Designing a nanobody against an actinomycete site-specific integrase

The chemical problem at this site is covering exposed hydrophobic side chains and strand edges while accommodating the charged groups around them. Burying the former can be favorable, but a polar group that loses its water generally needs a new partner. The target is a site-specific integrase from Actinomycetes, possibly just one domain of it. All structures and outcomes here come from computational prediction and evaluation of the interface, not from measurement.

Target sequence: MEERVQAFRVVLPSGTRYWTVVDADYVVVQEADRFLRETRLARGRAETTTKAYAEGVSLFLRWCEATGRDWKTAAREMGLFMLWLKWTPGRGGKRASVVVPGPGSKPVRQEIRVNKVVTAVRMFLLSAYKPTCTGGYT

Starting nanobody: EVQLVESGGGLVQAGGSLRLFCAASGFTSSTYYTAWLRQAPGKRREWVALIYSDGPILYADSVKDRFTISRDNAKNTVSLQMNSLKPEDTAIYFCARTLSSGRRLWGQGTQVTVSS

Predicted structure:
């Protein structure tokens, strides 16, 4: 069993559920959780929308981890992420390599799935670039 | 090194209650959140509950309505009240704290054993 960044369903005291992202130690990834909680609560989106977004963000963070990238700067290389999404077979290793098969090979993920993942990641990155509390003075 | 210290574990019969405590030893860094996790023998670590420094609380589905996480700001402690305990709640319970720097601190764990 491989422990890795993954989507994880959580519940608020009110009973409202959403999906967040946890790392290999099952600890919540704060920036992803902030985005997913805002999506569910402030933007009023469905639990299933937060599931799709959490799954997409998890794939992005796995790609960053596998390739040694900082997710804060990796958005500049979204084309490489899309290639990784289409062509990385199996479980995807920690290596940065992208193996593009020869002509006639079928992608691991369909274009519709790739586009949904990219949309989720773009929404996450927009949320993550919003100003946080300056200096944390409370 | 700065560490979190858990306490309150023990042996209890099914249906009983325990309260766990997590206190910080010798540090004062900004905290994003404090969480409780658990790990039963031969099983992967499982997320249980978390409280953010600004107040929001989250639970795993398996413990919702049975467990309550709370914070005592005066004592800088976080506790987990566990009611209606079941044998499947048997595990080592860990307190974890994620700091604003991204650094993660762990306690050594406290054993909770629920007998049928």
């Amino acid at each position: 069993m491989e422990e890795r960044v993954q989507a994880f369903r959580v519940v608020l005291p009110s009973g409202t559920r959403y999906w967040t992202v946890v790392d290999a130690d099952y600890v919540v990834v704060q920036e992803a959780d902030r985005f997913l909680r805002e999506t569910r609560l402030a933007r009023g989106r469905a639990e299933t929308t937060t599931k799709a977004y959490a799954e997409g963000v998890s794939l992005f963070l796995r790609w960053c981890e596998a390739t040694g990238r900082d997710w804060k700067t990796a958005a500049r290389e979204m084309g490489l992420f899309m290639l990784w999404l289409k062509w990385t077979p199996g479980r995807g290793g920690k290596r940065a390599s992208v193996v593009v098969p020869g002509p006639g090979s079928k992608p691991v993920r369909q274009e519709i799935r790739v586009n949904k993942v990219v949309t989720a990641v773009r929404m996450f990155l927009l949320s993550a670039y919003k100003p946080t509390c300056t200096g944390g003075y409370t | 090194e700065v560490q979190l210290v858990e306490s309150g574990g023990g042996l209890v019969q099914a249906g009983g209650s325990l309260r766990l405590f997590c206190a910080a030893s010798g540090f004062t860094s900004s905290t994003y959140y404090t969480a409780w996790l658990r790990q039963a023998p031969g099983k992967r670590r499982e997320w249980v509950a978390l409280i953010y420094s600004d107040g929001p609380i989250l639970y795993a589905d398996s413990v919702k309505d049975r467990f309550t996480i709370s914070r005592d700001n005066a004592k800088n402690t976080v506790s987990l009240q566990m009611n209606s305990l079941k044998p499947e709640d048997t595990a080592i319970y860990f307190c974890a704290r994620t700091l604003s720097s991204g650094r993660r601190l762990w306690g050594q764990g406290t054993q909770v054993t629920v007998s049928s």

Numbering runs sequentially along each chain, without an antibody scheme. Edits are always to the nanobody, and each variant is compared with the baseline, the best design up to that point.

1. Y32→Q/Y33→F/Y52→E. In CDR1, Y32 rests against target Q30, while Y33 covers target V27 and V28 and hydrogen-bonds to the V28 backbone. In CDR2, Y52 hydrogen-bonds to target D33 and lies against R37. If this combination is tested, it should come out behind the baseline. No reliable pose emerges, but phenylalanine lacks the hydroxyl for a hydrogen bond, and glutamate could repel target D33.

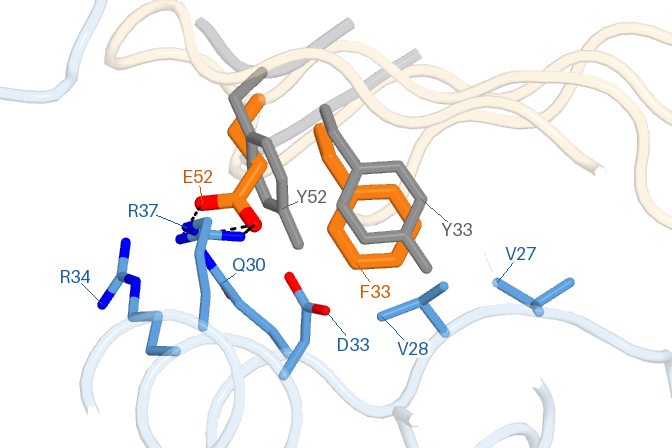
Y52→E and Y33→F near target V28, D33 and R37, with old side chains in gray, new ones in orange and target residues in blue. In every panel, a dashed line is a polar contact in that particular model; only those that persist from model to model count as bonds in the text.

2. Y33→F/Y52→D. These tyrosines hydrogen-bond to the target's V28 backbone and D33, respectively. Upon their replacement, the complex is predicted to form far less readily. The binding geometry is again uncertain. Losing both hydroxyls and putting an acid near another acid probably hurts, though the two edits cannot be separated.

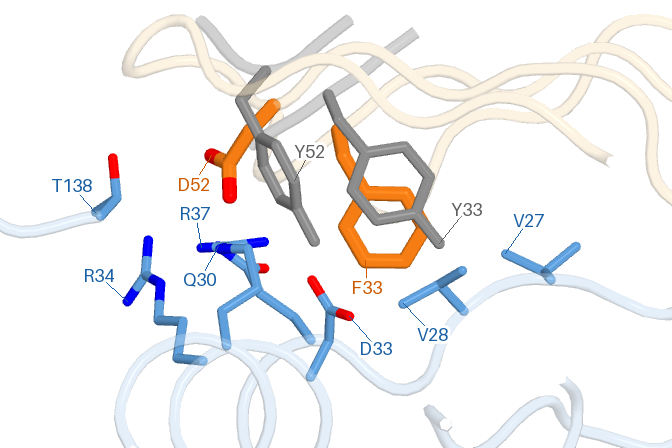
Y52→D and Y33→F near target V27, V28, D33 and R37.

3. Y32→A/Y33→F/L58→D. Besides the CDR1 tyrosines on target V27, V28 and Q30, this changes CDR2's L58, which nestles against target V10, L12 and Y18. Binding-wise, the variant is predicted to be severely impaired. There is no dependable pose to inspect, but pushing a carboxylate into that hydrophobic patch is plausibly costly.

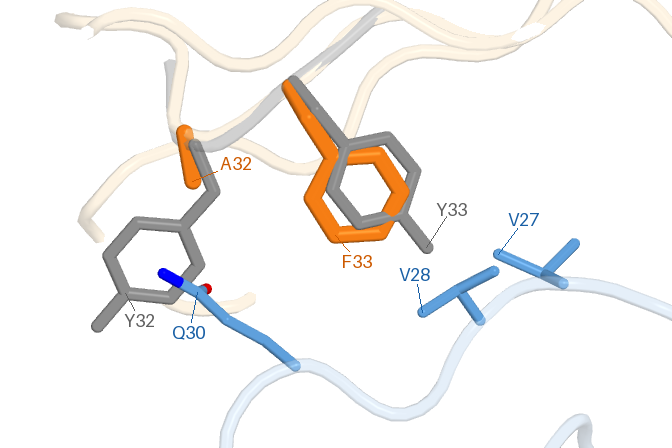
Y33→F and Y32→A near target V27, V28 and Q30, with the variant overlaid on the earlier design's pose.

4. Y33→M/I57→Y. Y33 sits on target V27 and V28, and CDR2's I57 touches target P13. If tested, this pair should finish far behind the baseline. The model cannot place the nanobody with confidence. Methionine offers neither the ring nor the hydroxyl of Y33, although the added bulk at 57 could also contribute.

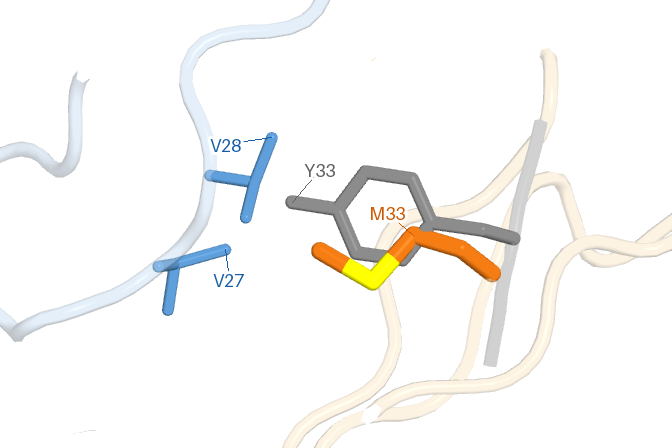
Y33→M beside target V27 and V28.

5. L50→I. This CDR2 leucine leans on target V28. Upon the swap, the complex is expected to form much less readily, and no trustworthy pose is found. The two residues are isomers, so shape is the likely issue: isoleucine branches closer to the backbone and may fit this spot poorly.

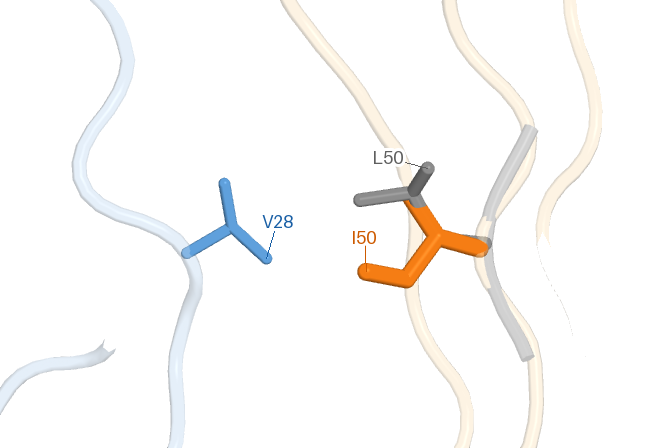
L50→I beside target V28.

6. I57→P/T98→L. I57 contacts target P13, while T98 in CDR3 only grazes target V27. Predicted binding improves, and this becomes the baseline. P57 stays on target P13, and L98 brushes V28 and Q30. Nanobody R45 and P56 gain contacts with target Y26 and L12, respectively. A subtly repositioned CDR2 might explain the gain, but neither edit is tested alone.

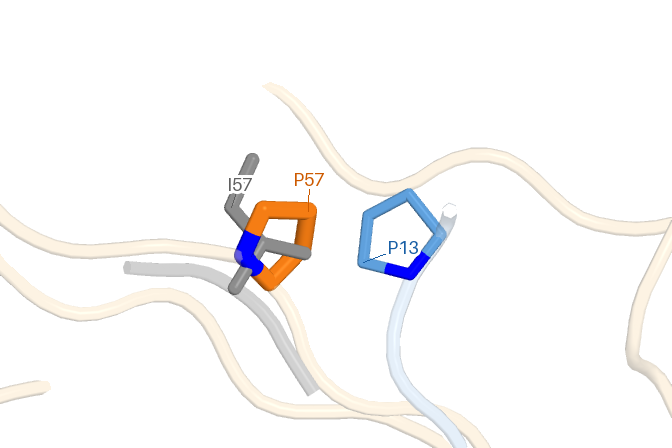
I57→P beside target P13.

7. Y32→F/P57→E/L98→V. Y32 lies against target Q30, P57 meets P13, and L98 skims V28 and Q30. If tested, this variant should come out ahead, so all three edits carry forward. F32 and E57 keep the same partners, V98 just reaches target V27, and nanobody P56 adds contact with target R37. These small shifts don't clearly explain the gain, but proline is evidently not required at 57.

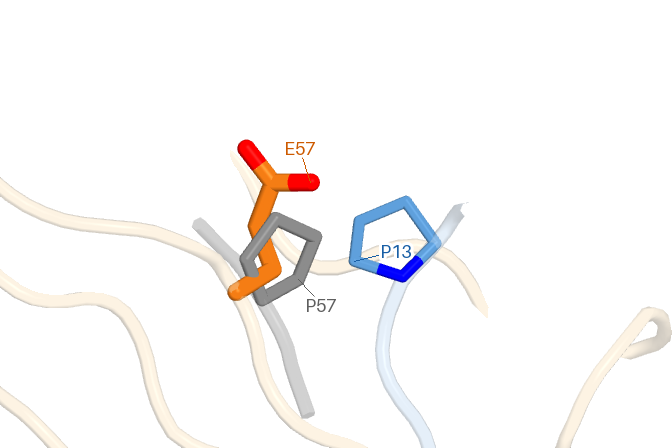
P57→E beside target P13.

8. L50→Y. The leucine's contact is with target V28. Upon enlarging it, the complex is predicted to form less readily, so leucine stays. Y50 does touch target V27 and V28 and hydrogen-bonds to the backbone of Y26 and V28. Together with the isoleucine result, this suggests a space suited to leucine's shape, where extra hydrogen bonds don't make up for a poorer fit.

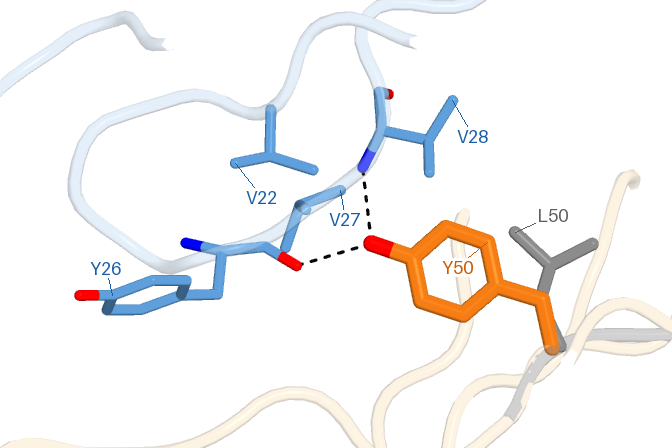
L50→Y among target V22, Y26, V27 and V28.

9. P56→F. This CDR2 proline touches target L12 and R37. Binding-wise, the variant is predicted to be essentially unchanged, and the baseline keeps proline. F56 holds both contacts and reaches target L41, while nanobody Y59 picks up target P13. There seems to be room for a ring here, with little reward for adding one.

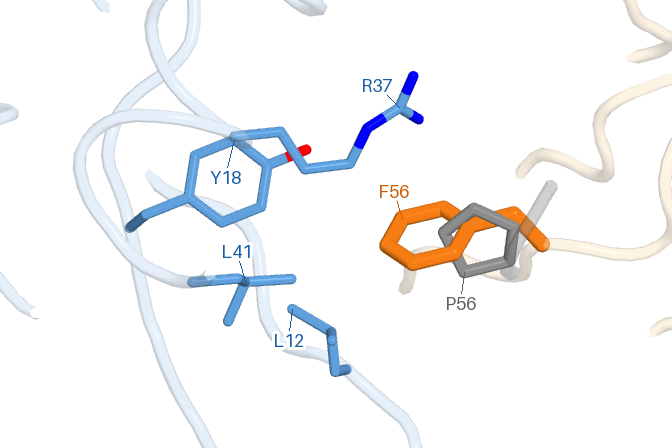
P56→F among target L12, Y18, R37 and L41.

10. F32→S. The CDR1 phenylalanine rests on target Q30. If this edit is tested, it should beat the baseline, and it is carried forward. S32 trades the ring contact for a hydrogen bond to Q30. A small polar side chain probably complements the glutamine's amide better than a large nonpolar one.

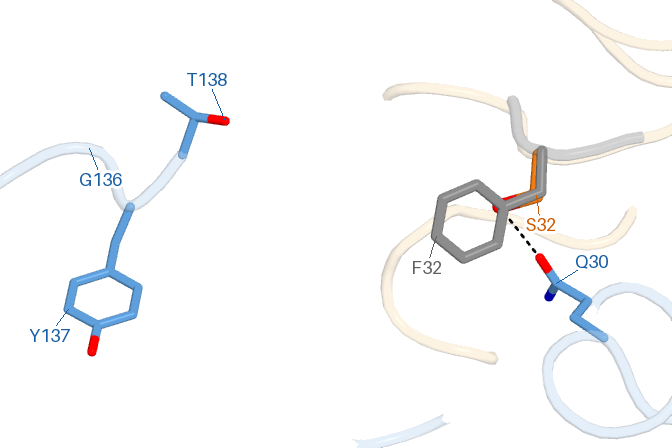
F32→S near target Q30, G136, Y137 and T138.

11. S32→T/Y52→T/Y59→F. S32 and Y52 hydrogen-bond to target Q30 and D33, respectively, and CDR2's Y59 pairs backbone to backbone with target V11. Upon these edits, the modelled complex forms far less readily, with no convincing pose. Threonine at 52 is probably too short to reach D33, but either of the other edits may share the blame.

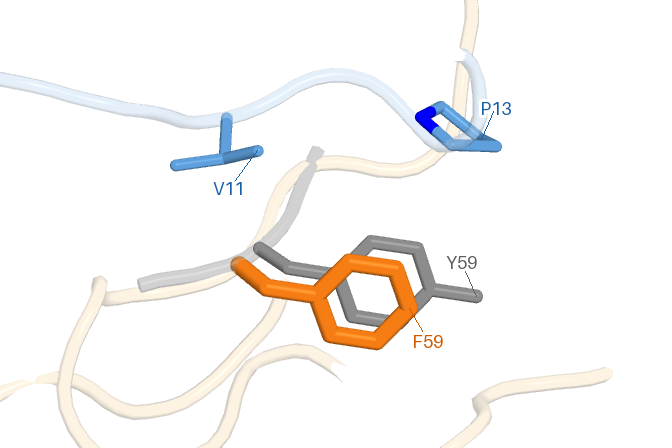
Y59→F near target V11 and P13.

12. S32→D. The serine hydrogen-bonds to target Q30. Expected binding is about the same, so serine remains. D32 keeps a hydrogen bond to Q30 and also nestles against it. That fits the idea that a short polar partner suffices, with no evident benefit from the charge.

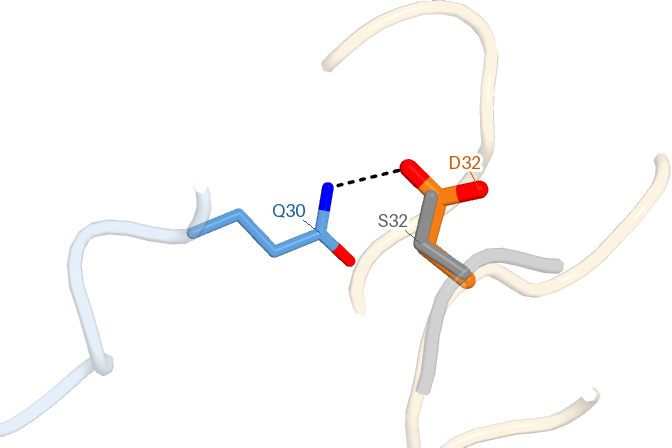
S32→D beside target Q30.

13. Y33→R/L58→M/R104→K. Y33 grips target V28, and L58 covers V10, L12 and Y18. R104 in CDR3 touches target V27 and forms salt bridges with D23 and D25. If tested, this variant should trail the baseline. K104 preserves those interactions, and R33 keeps the V28 backbone bond and adds one to target Q30, but no longer packs against V28. M58 retains only target V10, and nanobody P56 leaves target L12. Thinner hydrophobic coverage is the likely cost.

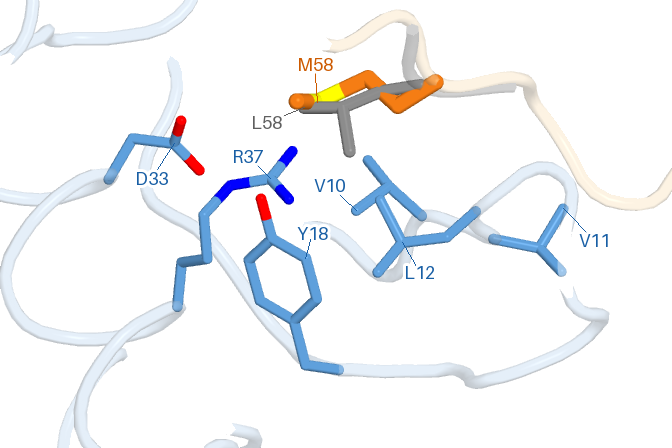
L58→M among target V10, V11, L12 and Y18.

14. Y33→R/Y52→Q/L99→I. The tyrosines hydrogen-bond to the target's V28 backbone and D33, while CDR3's L99 has no consistent target contact. Upon these edits, the complex should form less readily. R33 keeps only the backbone bond, Q52 hardly reaches target D33 or R37, and I99 remains uninvolved. Nanobody D61 gains target V11, but S32, E57 and W106 lose their hold on target Q30, P13 and V27, respectively. Replacing both rings may loosen the wider interface.

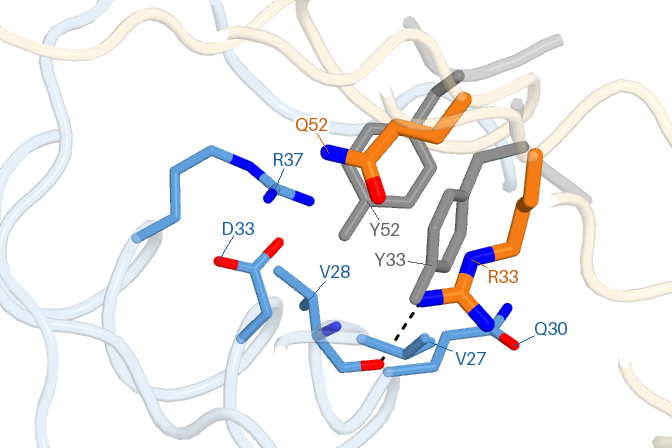
Y33→R and Y52→Q near target V28, Q30, D33 and R37.

15. Y33→F/Y59→L. Y33 bonds to the target's V28 backbone, and Y59 pairs with V11 through its own main chain. Binding-wise, the variant is predicted to be strongly impaired. F33 contacts target V27, V28 and Q30 but loses the hydrogen bond. L59 keeps the backbone pairing, yet nanobody K64 lets go of target P13, and P56 of target L12. Both the missing hydroxyl and a shift around CDR2 could contribute.

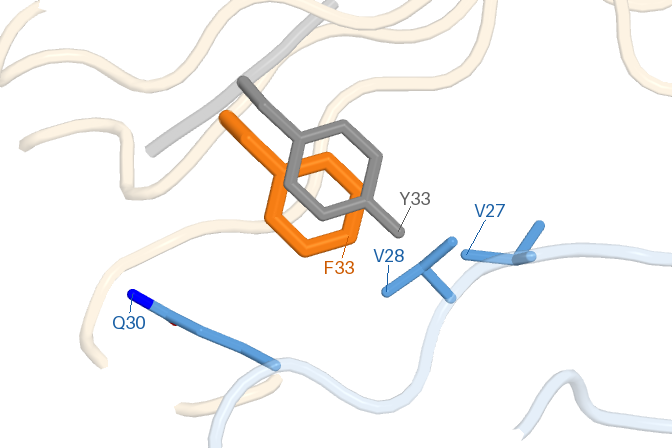
Y33→F near target V27, V28 and Q30.

The best design overall is variant 10, which differs from the start by Y32→S/I57→E/T98→V. It has a confidently modelled interface and is predicted to bind far better than the starting nanobody.

Final sequence: EVQLVESGGGLVQAGGSLRLFCAASGFTSSTSYTAWLRQAPGKRREWVALIYSDGPELYADSVKDRFTISRDNAKNTVSLQMNSLKPEDTAIYFCARVLSSGRRLWGQGTQVTVSS

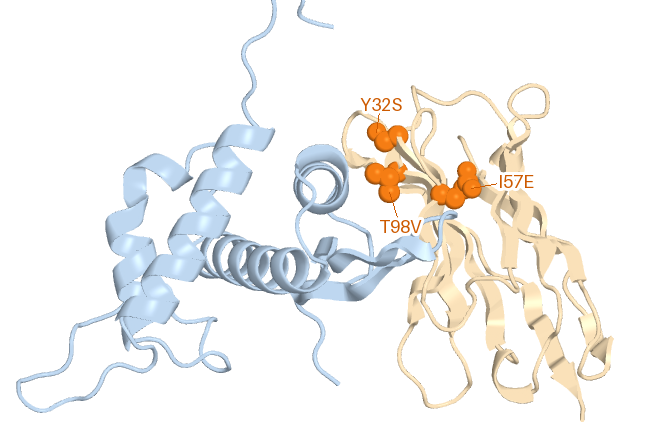
The final complex, with the target in pale blue, the nanobody in pale orange and side chains that differ from the start as orange spheres.

For this target, the predictions favor preserving a hydrophobic center: nanobody L50 on target V28, L58 on V10, L12 and Y18, and framework W47 on F8, V10 and Y26. Framework L37, R44 and W106 help cover target Y26 and V27. Around these, nanobody D61 pairs with target R9 and R17, a positive charge at 104 meets D23 and D25, K64 holds P13, and the Y59 backbone bonds to V11. The framework contributions are inferred from contacts, since those residues are never edited.

The predictions also favor tyrosines at 33 and 52, bonding to the target's V28 backbone and D33. Every variant replacing either falls behind, as do both replacing Y59, though always alongside other edits. Position 32 does best with a small polar partner for target Q30, while 56 and 57 tolerate some variety. Avoid reshaping L50, and be wary of acids at 52 or 58 and of anything that thins the hydrophobic coverage, even when it adds hydrogen bonds.